The surface this nanobody covers, on a DUF952 domain-containing protein from the Terrabacteria group, combines short helical stretches with loops and mixes aromatic side chains with acidic ones. None of these binders has been made or assayed, so structures and outcomes alike are computed.

Target: MSVATGPAADERVTYLHLVPEPVWRANQREEYFPEAFDREGFIHCTIGDAELIAAANRFYVEDPRSFLVLTLDPARITSPVTIEDPRSVFPHIFGPLNRDAVIGTRRMSRDAGGTFLSIEPAGPMEQ

Starting nanobody, numbered sequentially: EVQLQASGGGLVQAGGSLRLSCAASGSDFFVFAMAWYRQSPGKERELVAKSRIHGTEYADSVKGRFTISNDAAKNTVDLQMNSLKPEDTAVYYCNARVILRSGRTVKKEEVWGQGTQVTVSS

The predicted pose of the binder on its target:
């Protein structure tokens, strides 16, 4: 489903970002950069769990680390965002991610071969 | 539009040191990598050192002798070159990978400086 046209996107839409847990835990600064930022110059996001799981299996099946899914509030993101894909489900953030845009985290589950299976539901609250 | 200004080159005896500096300037940009390349006559341009958000990279021929450092607040990158050898003689170019912001559009660009001559005499 495309993002709505007109004055603003639906505020209930959230962006998802996949990050290795050690990278996220090591970064306690107000600004976050994913490892791929060095090569690519932007942050990959998806809209919807299915798109995130597909991306995980496309790009990260060989990476043995534990992964977290960051839930982002688009209204809080301070760096420029573009969505140029035809289905409007792959936002790109062109700059650092301010940490206060992260409104939740969830864990990825994987099988023994490394295939990403699902995103675990959010636990009892706090971040 | 981003411009790079390199400085610090010159003539030095083998075994000596030089420090190169490169500053990025322009309007509404963000630098996410800066690097030094060099080119000797008759050779292809080669990477010397690169400073990225998540780390640094050095050519094997300069490891232990050269150190790259950056100041993200000033958009500058320096290359400290110690124990210089005649084979380090080259034109040194700084390079930056940037995000340009113009109104509602963004784009990635790679920008090169003009180069600075380093000559190491035996």
């Amino acid at each position: 489903m495309s993002v709505a046209t007109g004055p603003a996107a639906d505020e209930r839409v959230t962006y998802l970002h996949l990050v290795p847990e050690p990278v996220w835990r090591a970064n306690q600064r107000e600004e976050y950069f994913p490892e791929a930022f060095d090569r690519e110059g932007f942050i990959h996001c998806t809209i919807g769990d299915a798109e995130l799981i597909a991306a995980a299996n496309r790009f990260y099946v060989e990476d043995p680390r534990s992964f977290l899914v960051l839930t982002l509030d688009p209204a809080r993101i301070t760096s420029p965002v573009t969505i140029e894909d035809p289905r409007s489900v792959f936002p790109h953030i062109f700059g650092p991610l301010n940490r206060d845009a992260v409104i939740g985290t969830r864990r990825m589950s994987r099988d023994a071969g490394g295939t990403f299976l699902s995103i675990e539901p959010a636990g009892p609250m706090e971040q | 539009e981003v411009q790079l200004q390199a400085s610090g080159g010159g003539l030095v005896q083998a075994g000596g040191s030089l420090r190169l500096s490169c500053a990025a300037s322009g309007s509404d940009f963000f630098v996410f990598a800066m690097a030094w390349y060099r080119q000797s006559p008759g050779k292809e341009r080669e990477l010397v050192a690169k400073s990225r958000i998540h780390g640094t990279e050095y050519a094997d021929s300069v490891k232990g002798r050269f150190t790259i450092s950056n100041d993200a607040a000033k958009n500058t990158v320096d290359l400290q070159m110690n124990s210089l050898k005649p084979e380090d003689t080259a034109v040194y170019y700084c390079n930056a990978r940037v995000i340009l912001r113009s109104g509602r559009t963004v784009k990635k660009e790679e920008v090169w400086g003009q180069g600075t001559q380093v000559t190491v005499s035996s």

Each design modifies the template, meaning the best binder so far. Substituted residues are always the binder's, and the residues they touch are the target's.

We begin with D28->N and F30->M in CDR1, and R101->Y in CDR3. D28 has no steady contact, F30 lies against F33, F37 and P96, and R101 touches P80. The predicted call is that binding is up, making this the template. N28 stays free, M30 keeps the same partners, and Y101 adds packing and a backbone hydrogen bond at F94. Tyrosine's ring and hydroxyl plausibly suit that loop, though no substitution is isolated.

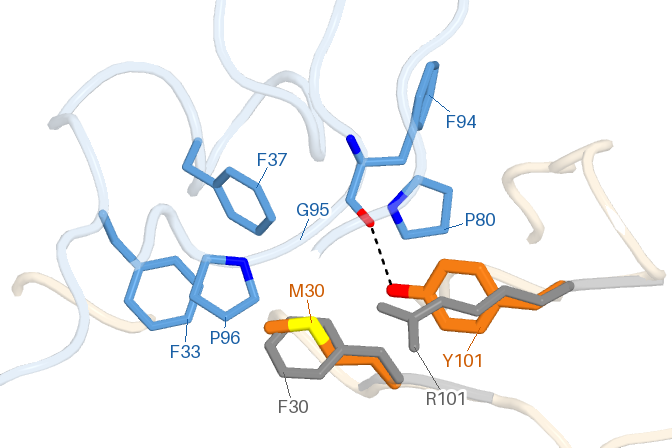
F30->M and R101->Y near target F33, F37, P80, F94 and P96, with old side chains gray, new ones orange and the target blue. The close-ups each come from a single predicted structure, whose polar contacts are dashed; the discussion ignores those that don't recur across predictions.

Next come I53->H in CDR2 and R97->Y in CDR3. I53 rests on F33 and F37 while its backbone bonds to D38, and R97 bonds to the R39 backbone. With these in place, predicted engagement is far worse than the template's. No reliable pose emerges, but polar histidine may suit the aromatic patch poorly.

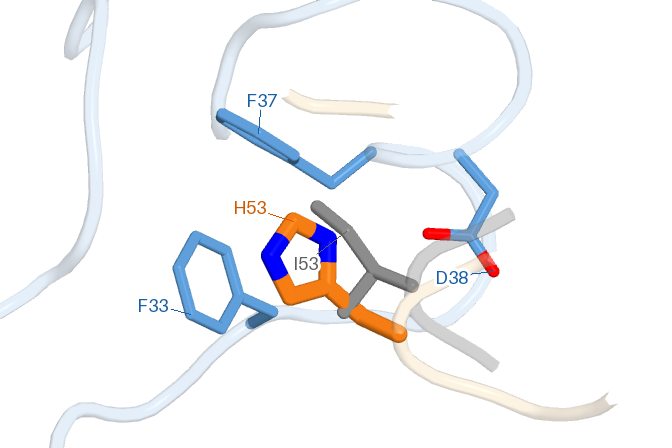
I53->H beside target F33, F37 and D38.

I99->M and K108->Q both alter CDR3. I99 touches F37, G41 and F94, while K108 bonds to the E40 backbone and meets G41, F42 and F94. I'd call the pair a heavy loser for predicted binding. The pose shifts, M99 touches only G41, and Q108 retains just the hydrogen bond. Lost aromatic packing is a likely cost.

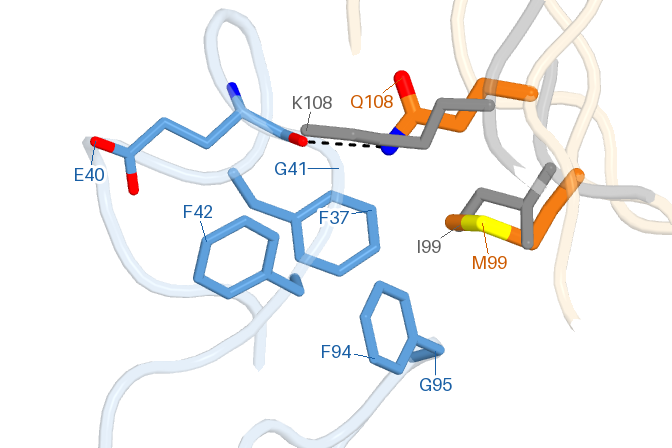
K108->Q and I99->M near target F37, E40, G41, F42 and F94.

R52->T replaces CDR2's salt bridge to D38, and K108->P removes the lysine spanning E40 to F94. Given both, the binder is predicted to bind better, and they enter the template. T52 hydrogen-bonds to D38, while P108 touches only F94. The contacts alone don't explain the gain, though proline may stiffen CDR3.

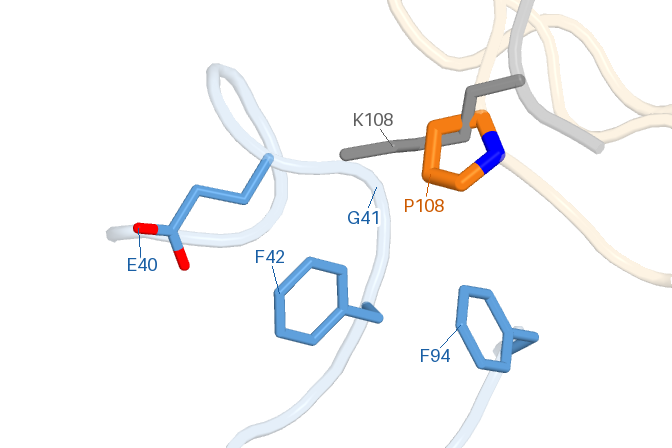
K108->P near target E40, G41, F42 and F94.

T52->R restores arginine where threonine bonds to D38. Modelled binding is up, and the arginine stays. R52 packs against D38, perhaps helped by their opposite charges, while I53 gains F37 and P108 gains G41. This template differs from the first design only by P108, so proline earns credit for that net improvement.

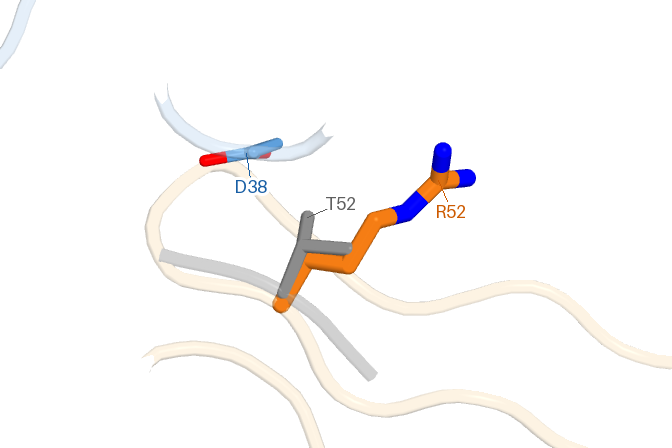
T52->R beside target D38.

Now take F32->L, I99->F and V106->Y. CDR1's F32 covers F37, D38, E40 and G41, I99 touches F37 and F94, and V106 touches F94. The target is predicted to be engaged far worse than by the template, with no dependable pose. Losing a ring at 32 or crowding CDR3 could be responsible.

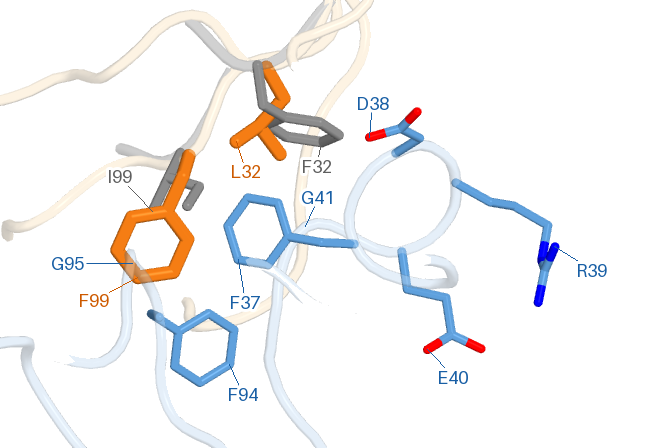
F32->L and I99->F, overlaid on the template's pose, near target F37, D38, E40, G41 and F94.

A33->G and T105->S change residues without steady contacts, while V106->P changes one resting on F94. I'd call this a predicted winner, and all three carry forward. G33 remains out of contact, S105 bonds to E84, and P106 spans P80 and F94. Another proline may brace CDR3 against these rings, but the credit cannot be divided.

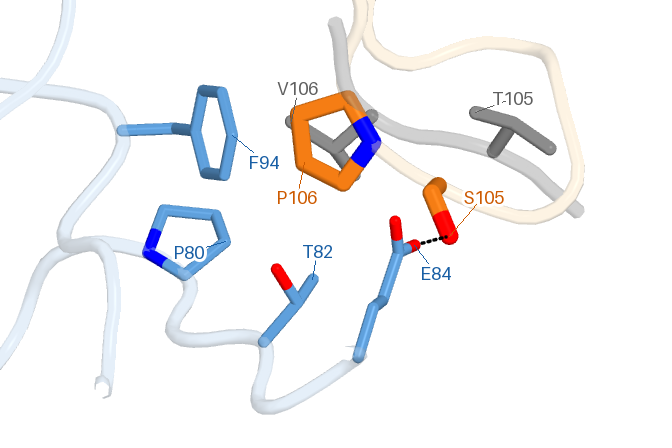
V106->P and T105->S near target P80, T82, E84 and F94.

I53->A trims the side chain on F33 and F37, and P106->L replaces the ring on P80 and F94. So changed, the binder is expected to bind far worse. No pose is trustworthy, although less hydrophobic coverage and a looser loop are both plausible causes.

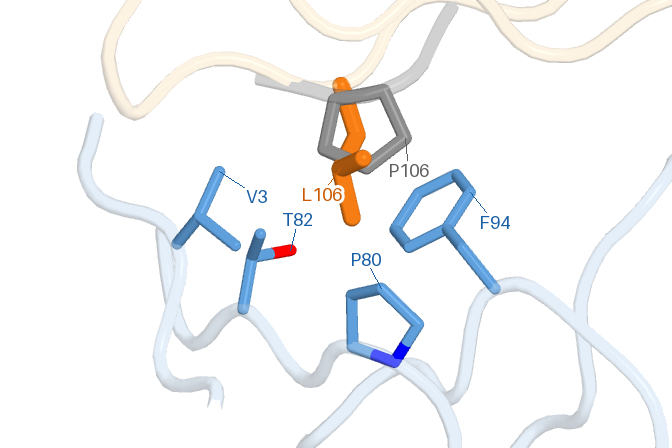
P106->L near target P80, T82 and F94.

The next design combines F32->R, I53->P and H54->Q. F32 and I53 share F37, while H54 lies along F33, P34, E35 and D38, bonding to D38 and the F33 backbone. Computed binding is sharply down. R32 finds backbone bonds at F37 and D38, but P53 and Q54 lose the bonds to D38. Proline has no backbone NH to donate, which probably helps unravel this network.

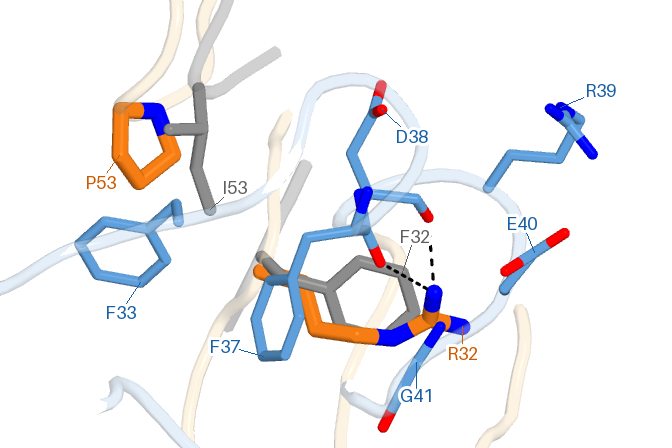
F32->R and I53->P near target F33, F37, D38, E40 and G41.

S105->F replaces the serine bonded to E84. The modelled target is engaged about as well as by the template, which keeps serine. F105 lies against T82 and E84, suggesting that packing can stand in for the hydrogen bond.

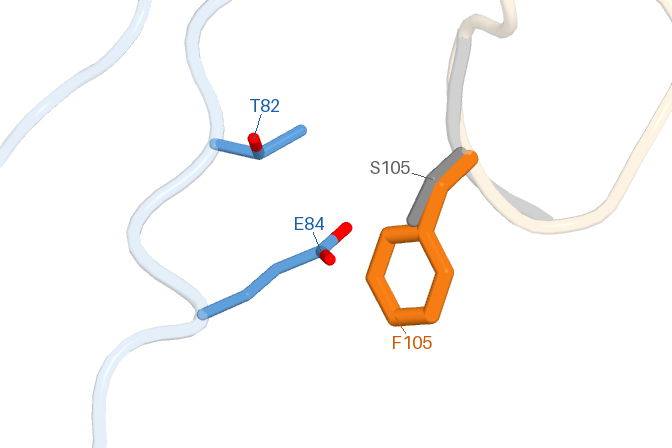
S105->F beside target T82 and E84.

Consider M30->Q, I99->M and P108->V. M30 covers F33, F37 and P96, I99 bridges F37 and F94, and P108 meets G41 and F94. I'd call the set a big predicted loser, and it yields no credible pose. Polar glutamine on a greasy patch, or added flexibility in CDR3, may be to blame.

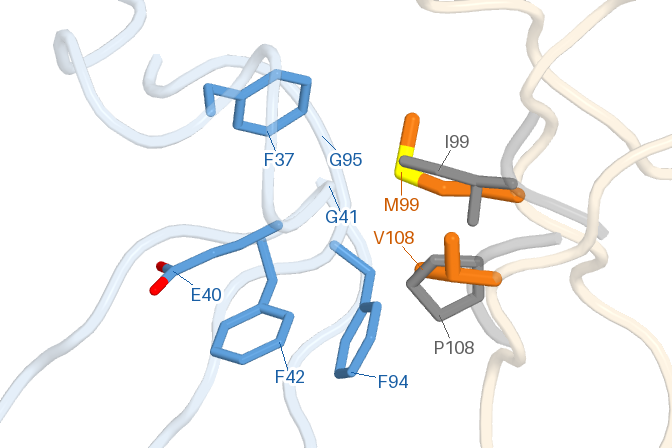
I99->M and P108->V near target F37, G41 and F94.

R52->K swaps the arginine that packs against D38 and bonds to its backbone. The binder is predicted to bind about the same, so arginine remains. K52 keeps the packing without the bond, suggesting that a long, positive side chain is enough.

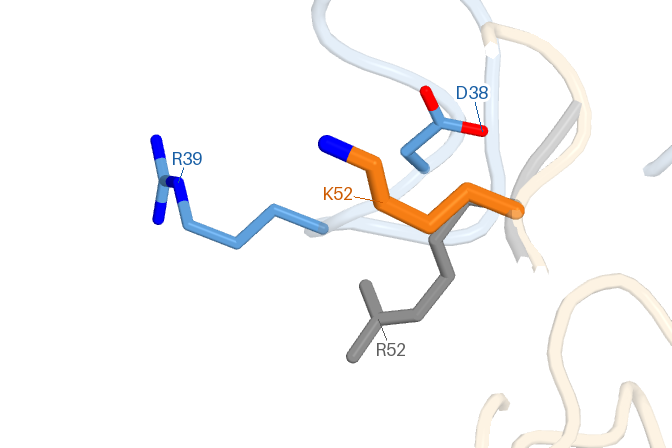
R52->K beside target D38 and R39.

H54->R and I99->P alter the histidine stretching from F33 to D38 and the isoleucine on F37 and F94. The prediction here is that binding falls steeply. The binder shifts position: R54 keeps the F33 backbone bond but loses D38, as does R52, and P99 trades F37 for G41. Positive charge seems a poor substitute for histidine's fit, though proline may share the blame.

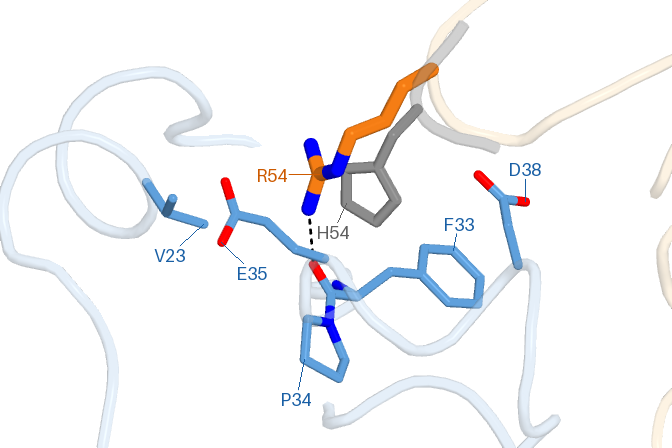
H54->R near target F33, P34, E35 and D38.

F32->L appears again, now with R52->H. Both original residues touch D38, and F32 also covers F37, E40 and G41. Predicted engagement is far below the template's, and the pose is uncertain. Both designs containing L32 fare this way, which casts suspicion on it without isolating it.

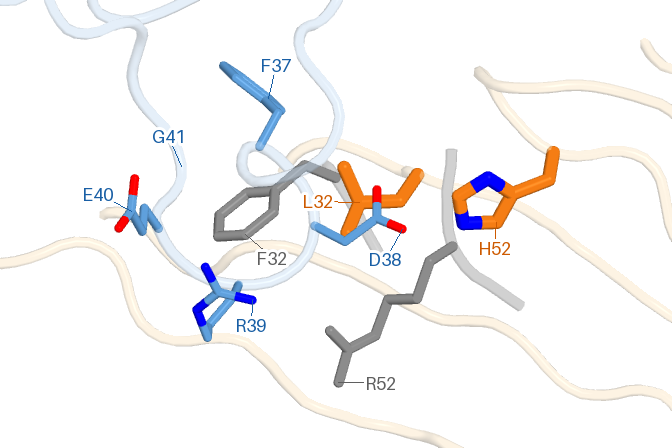
F32->L and R52->H near target F37, D38, E40 and G41.

R52->L, I53->S and Y101->W change the residues on D38, on F33 and F37, and on P80 and F94, respectively. I'd call this a major loser for predicted binding. Without a convincing pose, we can only suspect the loss of charge, hydrophobic bulk or tyrosine's hydroxyl.

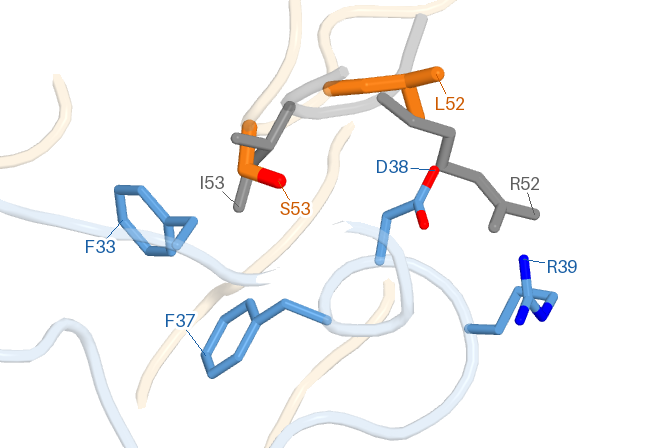
I53->S and R52->L near target F33, F37 and D38.

G55->S changes a residue that only grazes D38, while I99->T and Y101->S change residues covering F37, F94 and P80. Given these, the binder is expected to bind far worse. S55 still only brushes D38, T99 gains a bond to the G41 backbone but leaves F37, and S101 scarcely reaches F94. H54 also loses a bond to D38. Small polar groups probably cover this surface too thinly.

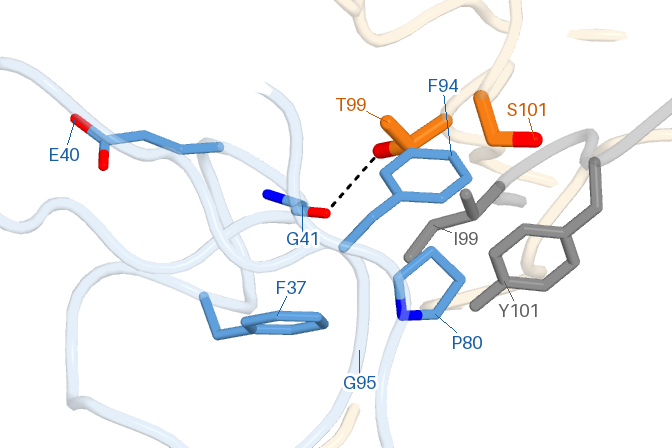
I99->T and Y101->S near target F37, G41, P80 and F94.

I99->V shortens the side chain between F37 and F94. Predicted binding is flat, so isoleucine stays. V99 touches G41 and F94, suggesting that a branched hydrophobic residue can suffice even without reaching F37.

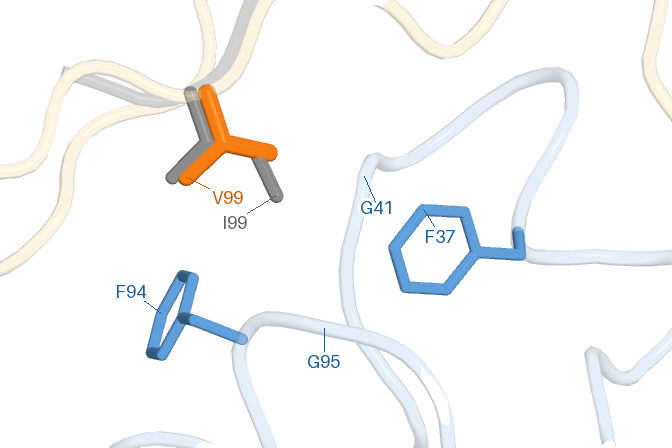
I99->V near target F37, G41, F94 and G95.

The best design carries D28->N, F30->M, A33->G, R101->Y, T105->S, V106->P and K108->P. It has a confidently modelled interface and is predicted to bind far better than the starting nanobody.

Its sequence: EVQLQASGGGLVQAGGSLRLSCAASGSNFMVFGMAWYRQSPGKERELVAKSRIHGTEYADSVKGRFTISNDAAKNTVDLQMNSLKPEDTAVYYCNARVILYSGRSPKPEEVWGQGTQVTVSS

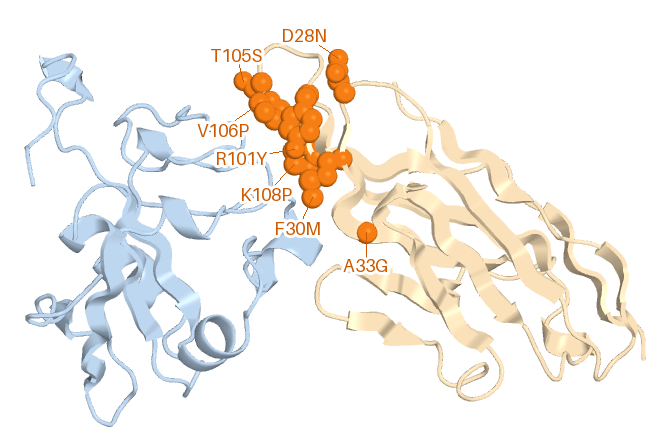
The final complex, with the target pale blue, the binder pale orange and side chains differing from the start shown as orange spheres.

Against this target, the predictions favor hydrophobic cover for F33 and F37, supplied by binder M30, F32 and I53. Around target D38, they favor arginine or lysine at binder position 52, along with the hydrogen bonds of H54 and the I53 backbone. Around target F94 and P80, they favor isoleucine or valine at 99, tyrosine at 101 and prolines at 106 and 108, with the clearest evidence for P108. Position 105 accepts either serine or phenylalanine.

The predictions disfavor designs that shrink the hydrophobic side chains at 32 and 53, put small polar residues at 99 and 101, or disturb the bonds to D38 from 53 and 54. These warnings come from combined substitutions, so they apply more firmly to each patch than to any single residue.